Biochemist: A phenylalanine lies at the heart of this site on the target, the flagellar protein FliT from Clostridium.

The target sequence is: MIDFRIEALNIQKEFIILIDKEDFTGIEELIKKRKEFYISYSEHNSKELKEFLNSKEYRDSEIKVNLAFNLLKENVKNEIDRLKASRNASRQYQNNIAHRNGFINKKI

The starting minibinder, 75 residues long, is: MNEEEKKLVKRLAKAFVVFIKQEALNEFISGKANPKDYPKALPKLYKKVIKELIKQLDDDFIKEMKKYLKELENE

Modelled complex:
Amino acid sequence: MIDFRIEALNIQKEFIILIDKEDFTGIEELIKKRKEFYISYSEHNSKELKEFLNSKEYRDSEIKVNLAFNLLKENVKNEIDRLKASRNASRQYQNNIAHRNGFINKKI
Amino acid sequence: MNEEEKKLVKRLAKAFVVFIKQEALNEFISGKANPKDYPKALPKLYKKVIKELIKQLDDDFIKEMKKYLKELENE
């Protein structure tokens, strides 16, 4: 009999691998697999499930998966912010060039 | 909004969608939510994410994000 705790923790490790690859289709499929896994097991032994969910091993695995998700979200948001900053800097530079080459000279 | 920026918005939307689905599943697994209510929890979590993103993104990014989230709900 395969220990459900080992399988549950392996699913969490697989999440981290898929998140690092940004494999969103794979992540959604793994969420469905995890859902079916816990539904199947909870039908037969809810006491062992509750004990596992309170374990340090499970809680540590959740922390790691959550950190991986947060890092992914932060990385993408930072790329958006960098693109916005680059656009604003480019506009300000072109305005400064226009002032030096024509607009400022005309006003003098 | 250029195509590079649209791709980043779509990538961010996907990251939030999978995170929401995982959080909703965790509430079911932990016993905090009734298994019958799992599909109903998703719209509430989507609204929560949209409220958080409004604080962090410009209006044109928010409009594009909402467009992609509607497309994902229709699939």

How do they meet?

Structural biologist: That residue is Phe69, and the binder's first helix lies across it, touching it with Val18, Phe19 and Gln22. All the structures and binding effects here are computed, not measured.

Biochemist: Is the first step, A15L with L25Q and Y38E, likely to hurt the interaction?

Structural biologist: No, it is predicted to stay about the same. In helix 1, Leu15 keeps alanine's contacts with target Phe24 and Leu72 and adds Phe69 and Lys73. Gln25 stays against target Arg34 and Lys35, adding hydrogen bonds to Arg34 and the Ile31 backbone. Position 38, in helix 2, only grazes the target either way. The extra contacts bring no net gain, so the starting design remains the parent, the one we build on.

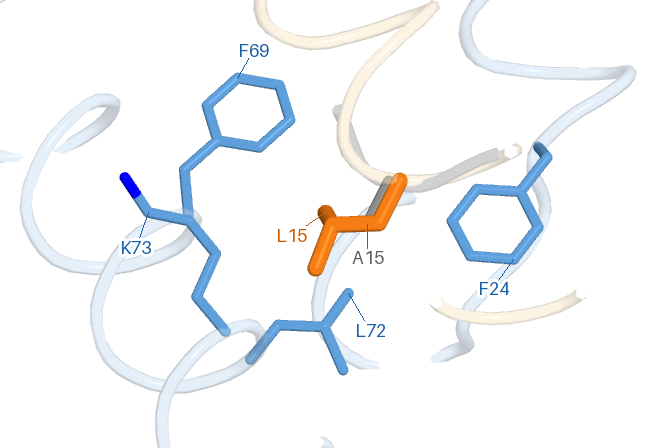
A15L is shown with the old side chain gray, the new one orange, and target Phe24, Phe69, Leu72 and Lys73 blue. Each close-up shows one of several predicted models, with close polar atoms joined by dashes; only those that persist from model to model count as bonds in the text.

Biochemist: Is binding worse or better with E23D?

Structural biologist: Neither, by prediction. This shortens an acidic side chain in helix 1, and neither version makes lasting contact with the target.

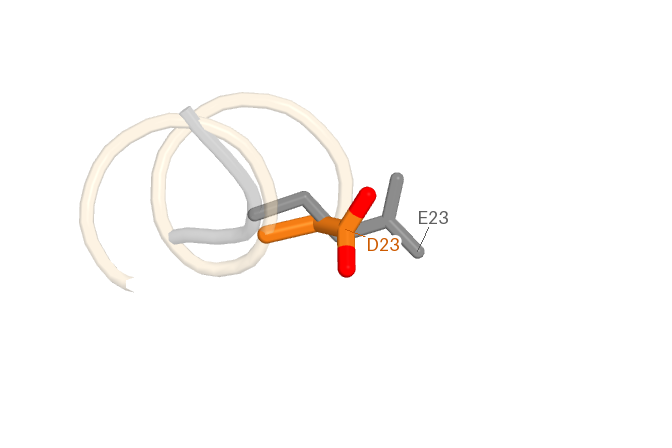
E23D is shown with no target residue near enough to draw.

Biochemist: Should I expect K21E to boost binding?

Structural biologist: No, expect a decline. Binder Lys21 forms a salt bridge with target Glu28. Glutamate still touches target Ile31 but puts two negative charges together, which probably explains the loss. Binder Leu8, Ala15 and Phe16 also lose contacts.

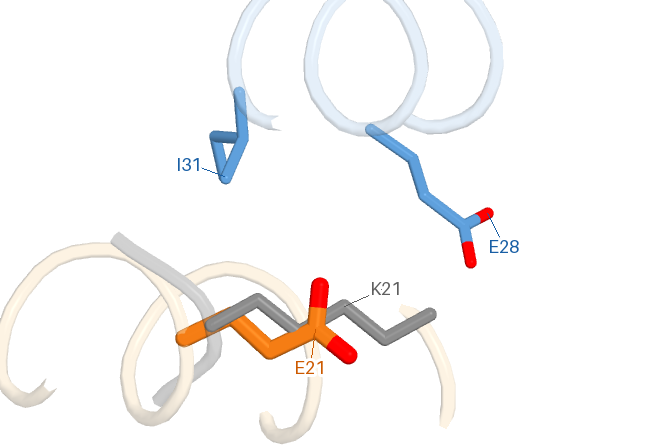
K21E appears beside target Glu28 and Ile31.

Biochemist: How does F16A fare against the parent?

Structural biologist: About equally, in the predictions. The ring rests against target Lys73 and alanine gives that up, so the contact seems dispensable.

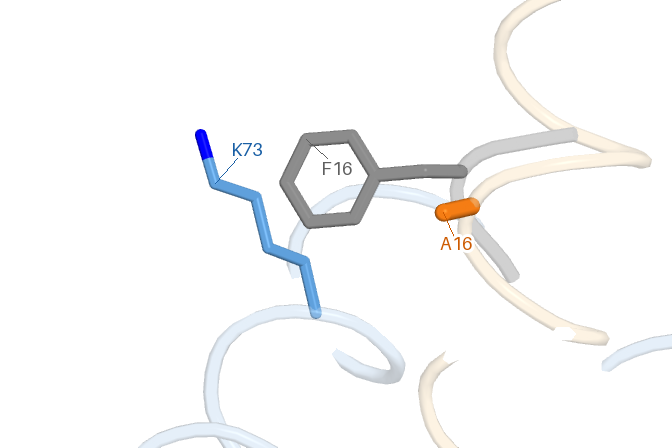
F16A is drawn with target Lys73.

Biochemist: What's A15V likely to do to binding?

Structural biologist: Likely nothing, as modelled. Valine keeps target Phe24 and Leu72 and reaches Lys73. There appears to be room for a larger hydrophobic group here, but little reward.

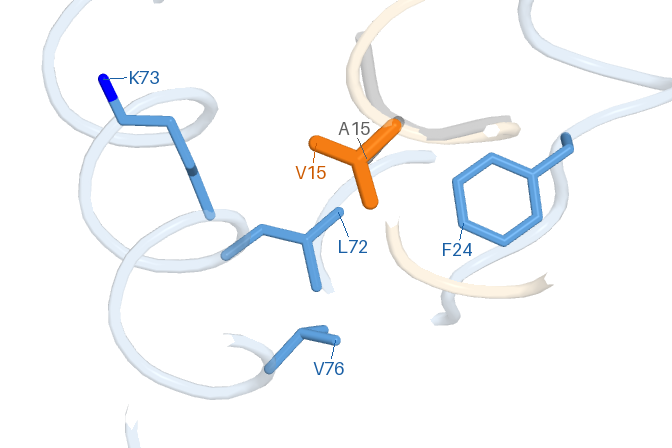
A15V is shown with target Phe24, Leu72, Lys73 and Val76.

Biochemist: Does L8T hurt the interaction?

Structural biologist: No, it is predicted to hold steady. Binder Leu8, early in helix 1, lies against target Glu79, Ile80 and Leu83, while the smaller threonine keeps only Glu79. Neighbouring contacts rearrange around target Val76, which may compensate.

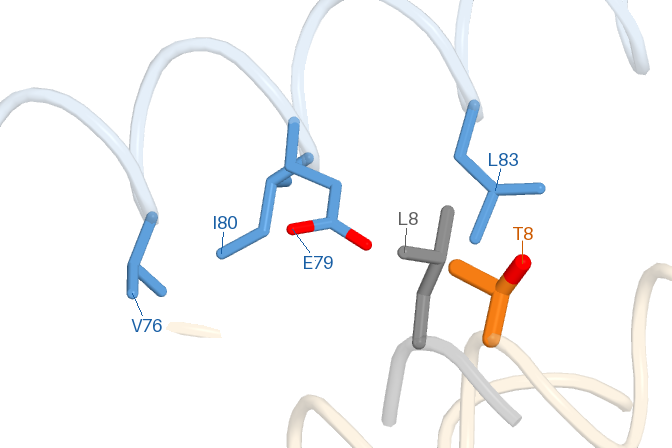
L8T appears with target Val76, Glu79, Ile80 and Leu83.

Biochemist: Is binding better or worse with F16M?

Structural biologist: Neither; the computed result is about the same. Flexible methionine doesn't hold the ring's contact with target Lys73, and binder Gln56 leaves target Lys77. As with alanine, the ring is hardly missed.

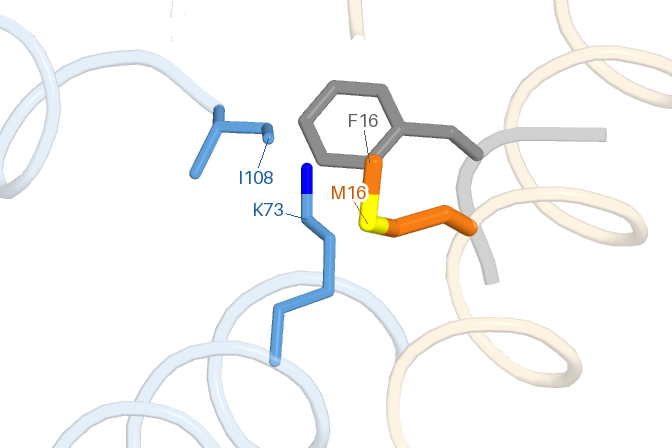
F16M is drawn with target Lys73 and Ile108.

Biochemist: Should I expect a boost from E5A?

Structural biologist: No, expect no change. Binder Glu5 forms a salt bridge with target Arg87, whereas alanine merely brushes target Leu83. A charge pair near the end of a helix may be too exposed to water to contribute much.

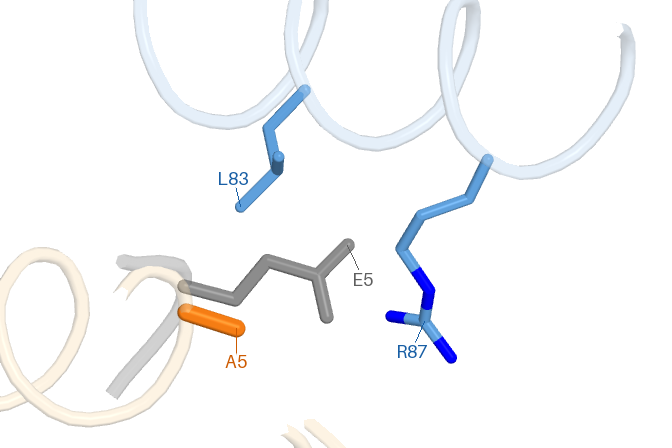
E5A is shown with target Leu83 and Arg87.

Biochemist: How does the combination of R11N, L12E and K21M fare?

Structural biologist: Far worse in the predictions, and the binder can't be placed reliably. In the parent, Arg11 and Lys21 pair with target Glu22 and Glu28, and Leu12 sits against target Val76 and Ile80. Removing those positive charges while putting an acid on a hydrophobic patch is a plausible cause, but no single mutation can take the blame.

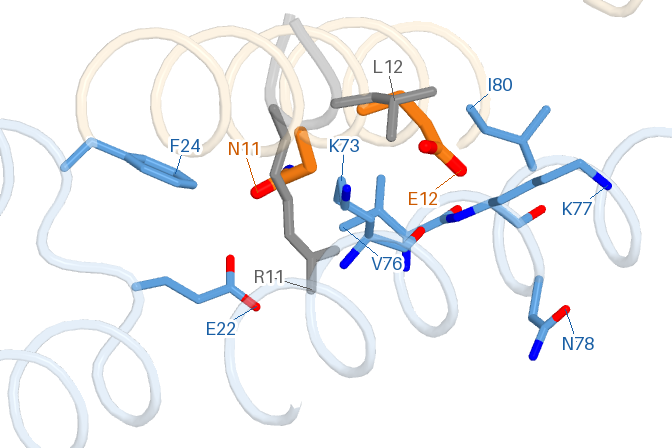
R11N and L12E are laid onto the parent's pose, with target residues including Glu22, Phe24, Val76 and Ile80.

Biochemist: What's E5K likely to do?

Structural biologist: Probably nothing to predicted binding. Lysine leans on target Leu83 and replaces the salt bridge with a like charge near target Arg87. Even reversal is tolerated, which again suggests this pair matters little.

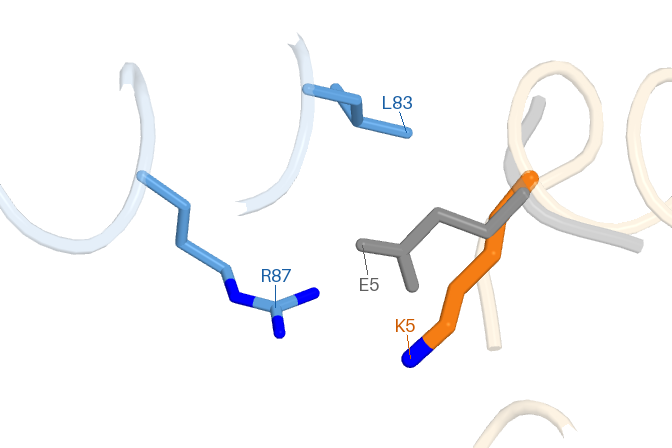
E5K appears beside target Leu83 and Arg87.

Biochemist: Are E4A, L12R and F16W together likely to hurt?

Structural biologist: No, the modelled interaction stays about level. Position 4 has no stable contact either way, and Trp16 meets target Lys73 as phenylalanine does. Arg12 keeps target Val76 and Ile80 and adds Lys77, perhaps because its long carbon chain can stand in for leucine. The parent is still the starting design.

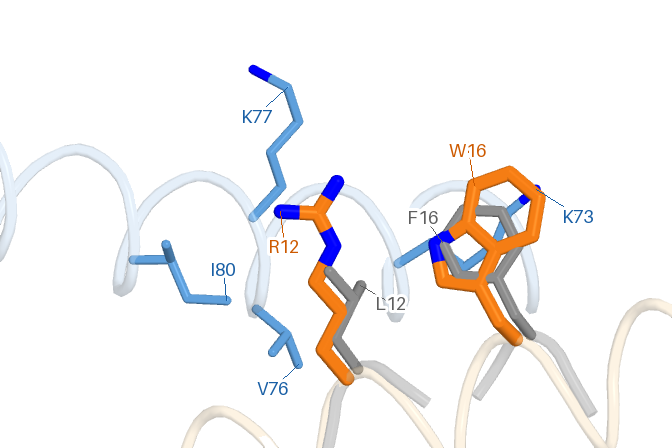
L12R and F16W are shown with target Lys73, Val76, Lys77 and Ile80.

Biochemist: Is binding worse or better with F61T?

Structural biologist: Better, by prediction, and this becomes the parent. In helix 3, binder Phe61 rests on target Ile80, while threonine instead hydrogen-bonds to target Lys84. Binder Asp60 gains a salt bridge to that same lysine, so a small polar residue may let this stretch settle around the charge. Binder Leu57 also replaces Gln56 against target Lys77, and binder Leu12 reaches target Lys73.

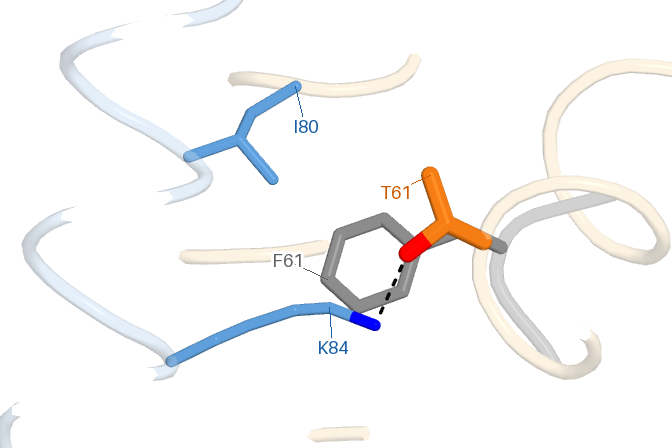
F61T is drawn with target Ile80 and Lys84.

Biochemist: Should I expect K14H to strengthen binding?

Structural biologist: No, expect much the same. Both side chains lie against target Phe24, so the ring seems to offer nothing over lysine's chain. Binder Phe28 picks up target Ile39, but the mutation isn't kept.

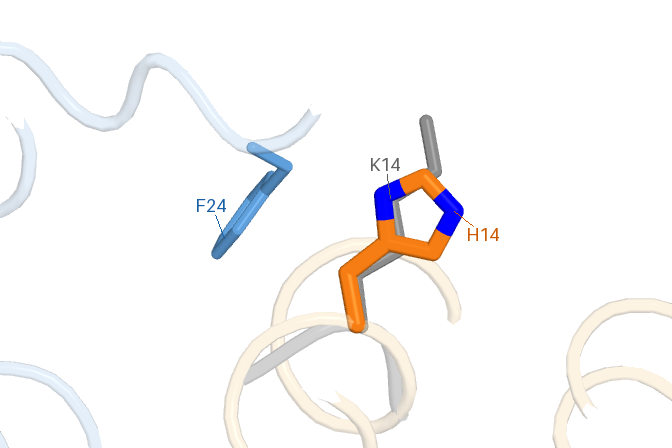
K14H appears beside target Phe24.

Biochemist: How does a step combining E4A, K21A and D60L compare with the parent?

Structural biologist: It is predicted to fare far worse. Ala4 gives up only a faint touch on target Leu83, but Ala21 loses the salt bridge to target Glu28, and Leu60 loses the one to target Lys84. The binder shifts, and its Leu12, Asn26 and Leu57 lose contacts too. Those bridges may anchor separate helices, though this step can't separate their effects.

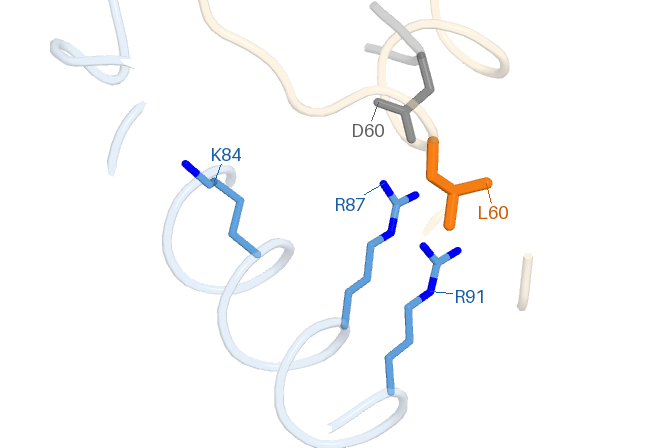
D60L is shown with target Lys84, Arg87 and Arg91.

Biochemist: What are Q22Y, N34G and E75Q likely to do to binding?

Structural biologist: Enhance it, according to the predictions, and all three carry forward. Binder Gln22 touches target Phe15 and Phe69 and hydrogen-bonds to Arg34. Tyrosine keeps both aromatic neighbours, lies along target Arg34, Glu62 and Val65, and hydrogen-bonds to target Gln12 and Glu62. A ring with a polar tip suits such a mixed surface. Binder Phe28 also gains target Ile39. Loop positions 34 and 75 make no lasting contact before or after, so tyrosine offers the most visible explanation, but it isn't tested alone.

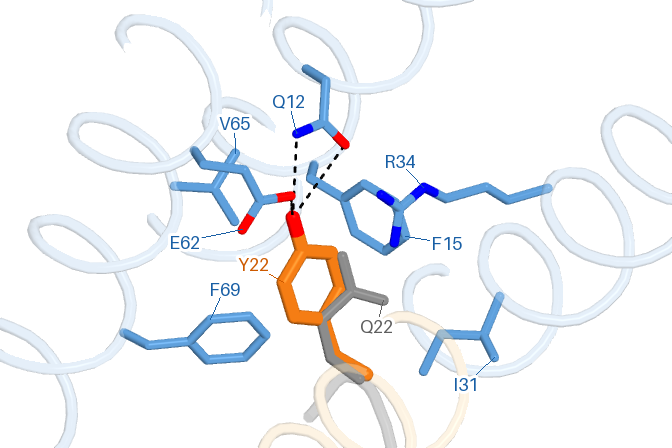
Q22Y is drawn with target residues including Gln12, Phe15, Arg34, Glu62, Val65 and Phe69.

Biochemist: Is I62F likely to hurt the interaction?

Structural biologist: No, it is predicted to help, and it is kept. Neither side chain at this helix 3 position touches the target consistently, so the contacts don't explain the gain.

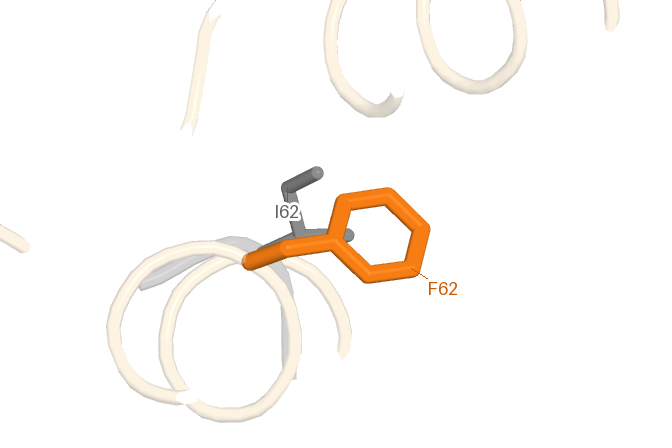
I62F is shown with no target residue close enough to draw.

Biochemist: Which design comes out best overall?

Structural biologist: The one carrying Q22Y, N34G, F61T, I62F and E75Q. It is predicted to bind far better than the start, with a confidently modelled interface.

Its sequence is: MNEEEKKLVKRLAKAFVVFIKYEALNEFISGKAGPKDYPKALPKLYKKVIKELIKQLDDDTFKEMKKYLKELENQ

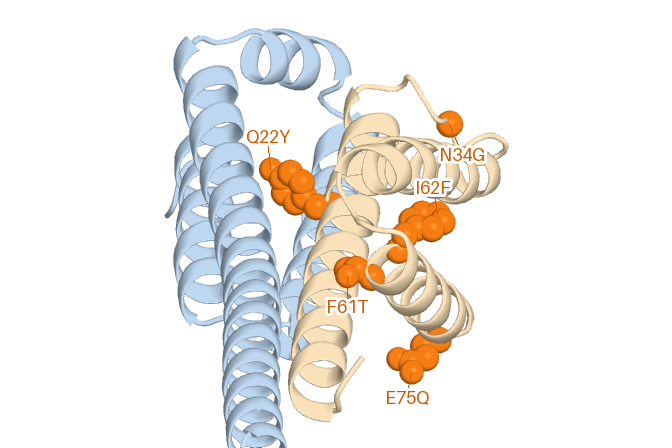
The final complex shows the target in pale blue and the binder in pale orange, with side chains that differ from the start as orange spheres.

Biochemist: So what does this target want from a binder?

Structural biologist: The predictions favor a helix with a hydrophobic face: Leu12 against target Val76 and Ile80, Ala15 and Val18 against target Phe24, Phe19 against target Phe69, and Leu25 and Ile29 along target Arg34. The best design has tyrosine at 22 and Asn26 supplying hydrogen bonds, both reaching target Glu62.

They also favor a positive residue at binder position 21 facing target Glu28, an acid at 60 and a small hydroxyl at 61 around target Lys84, and, for unclear reasons, phenylalanine at 62. Binder positions 5, 8, 14, 15, 16 and 23 tolerate the changes tried without benefit. Avoid an acid at 21, and be wary of losing that lysine together with Asp60, or together with Arg11 while placing an acid at 12.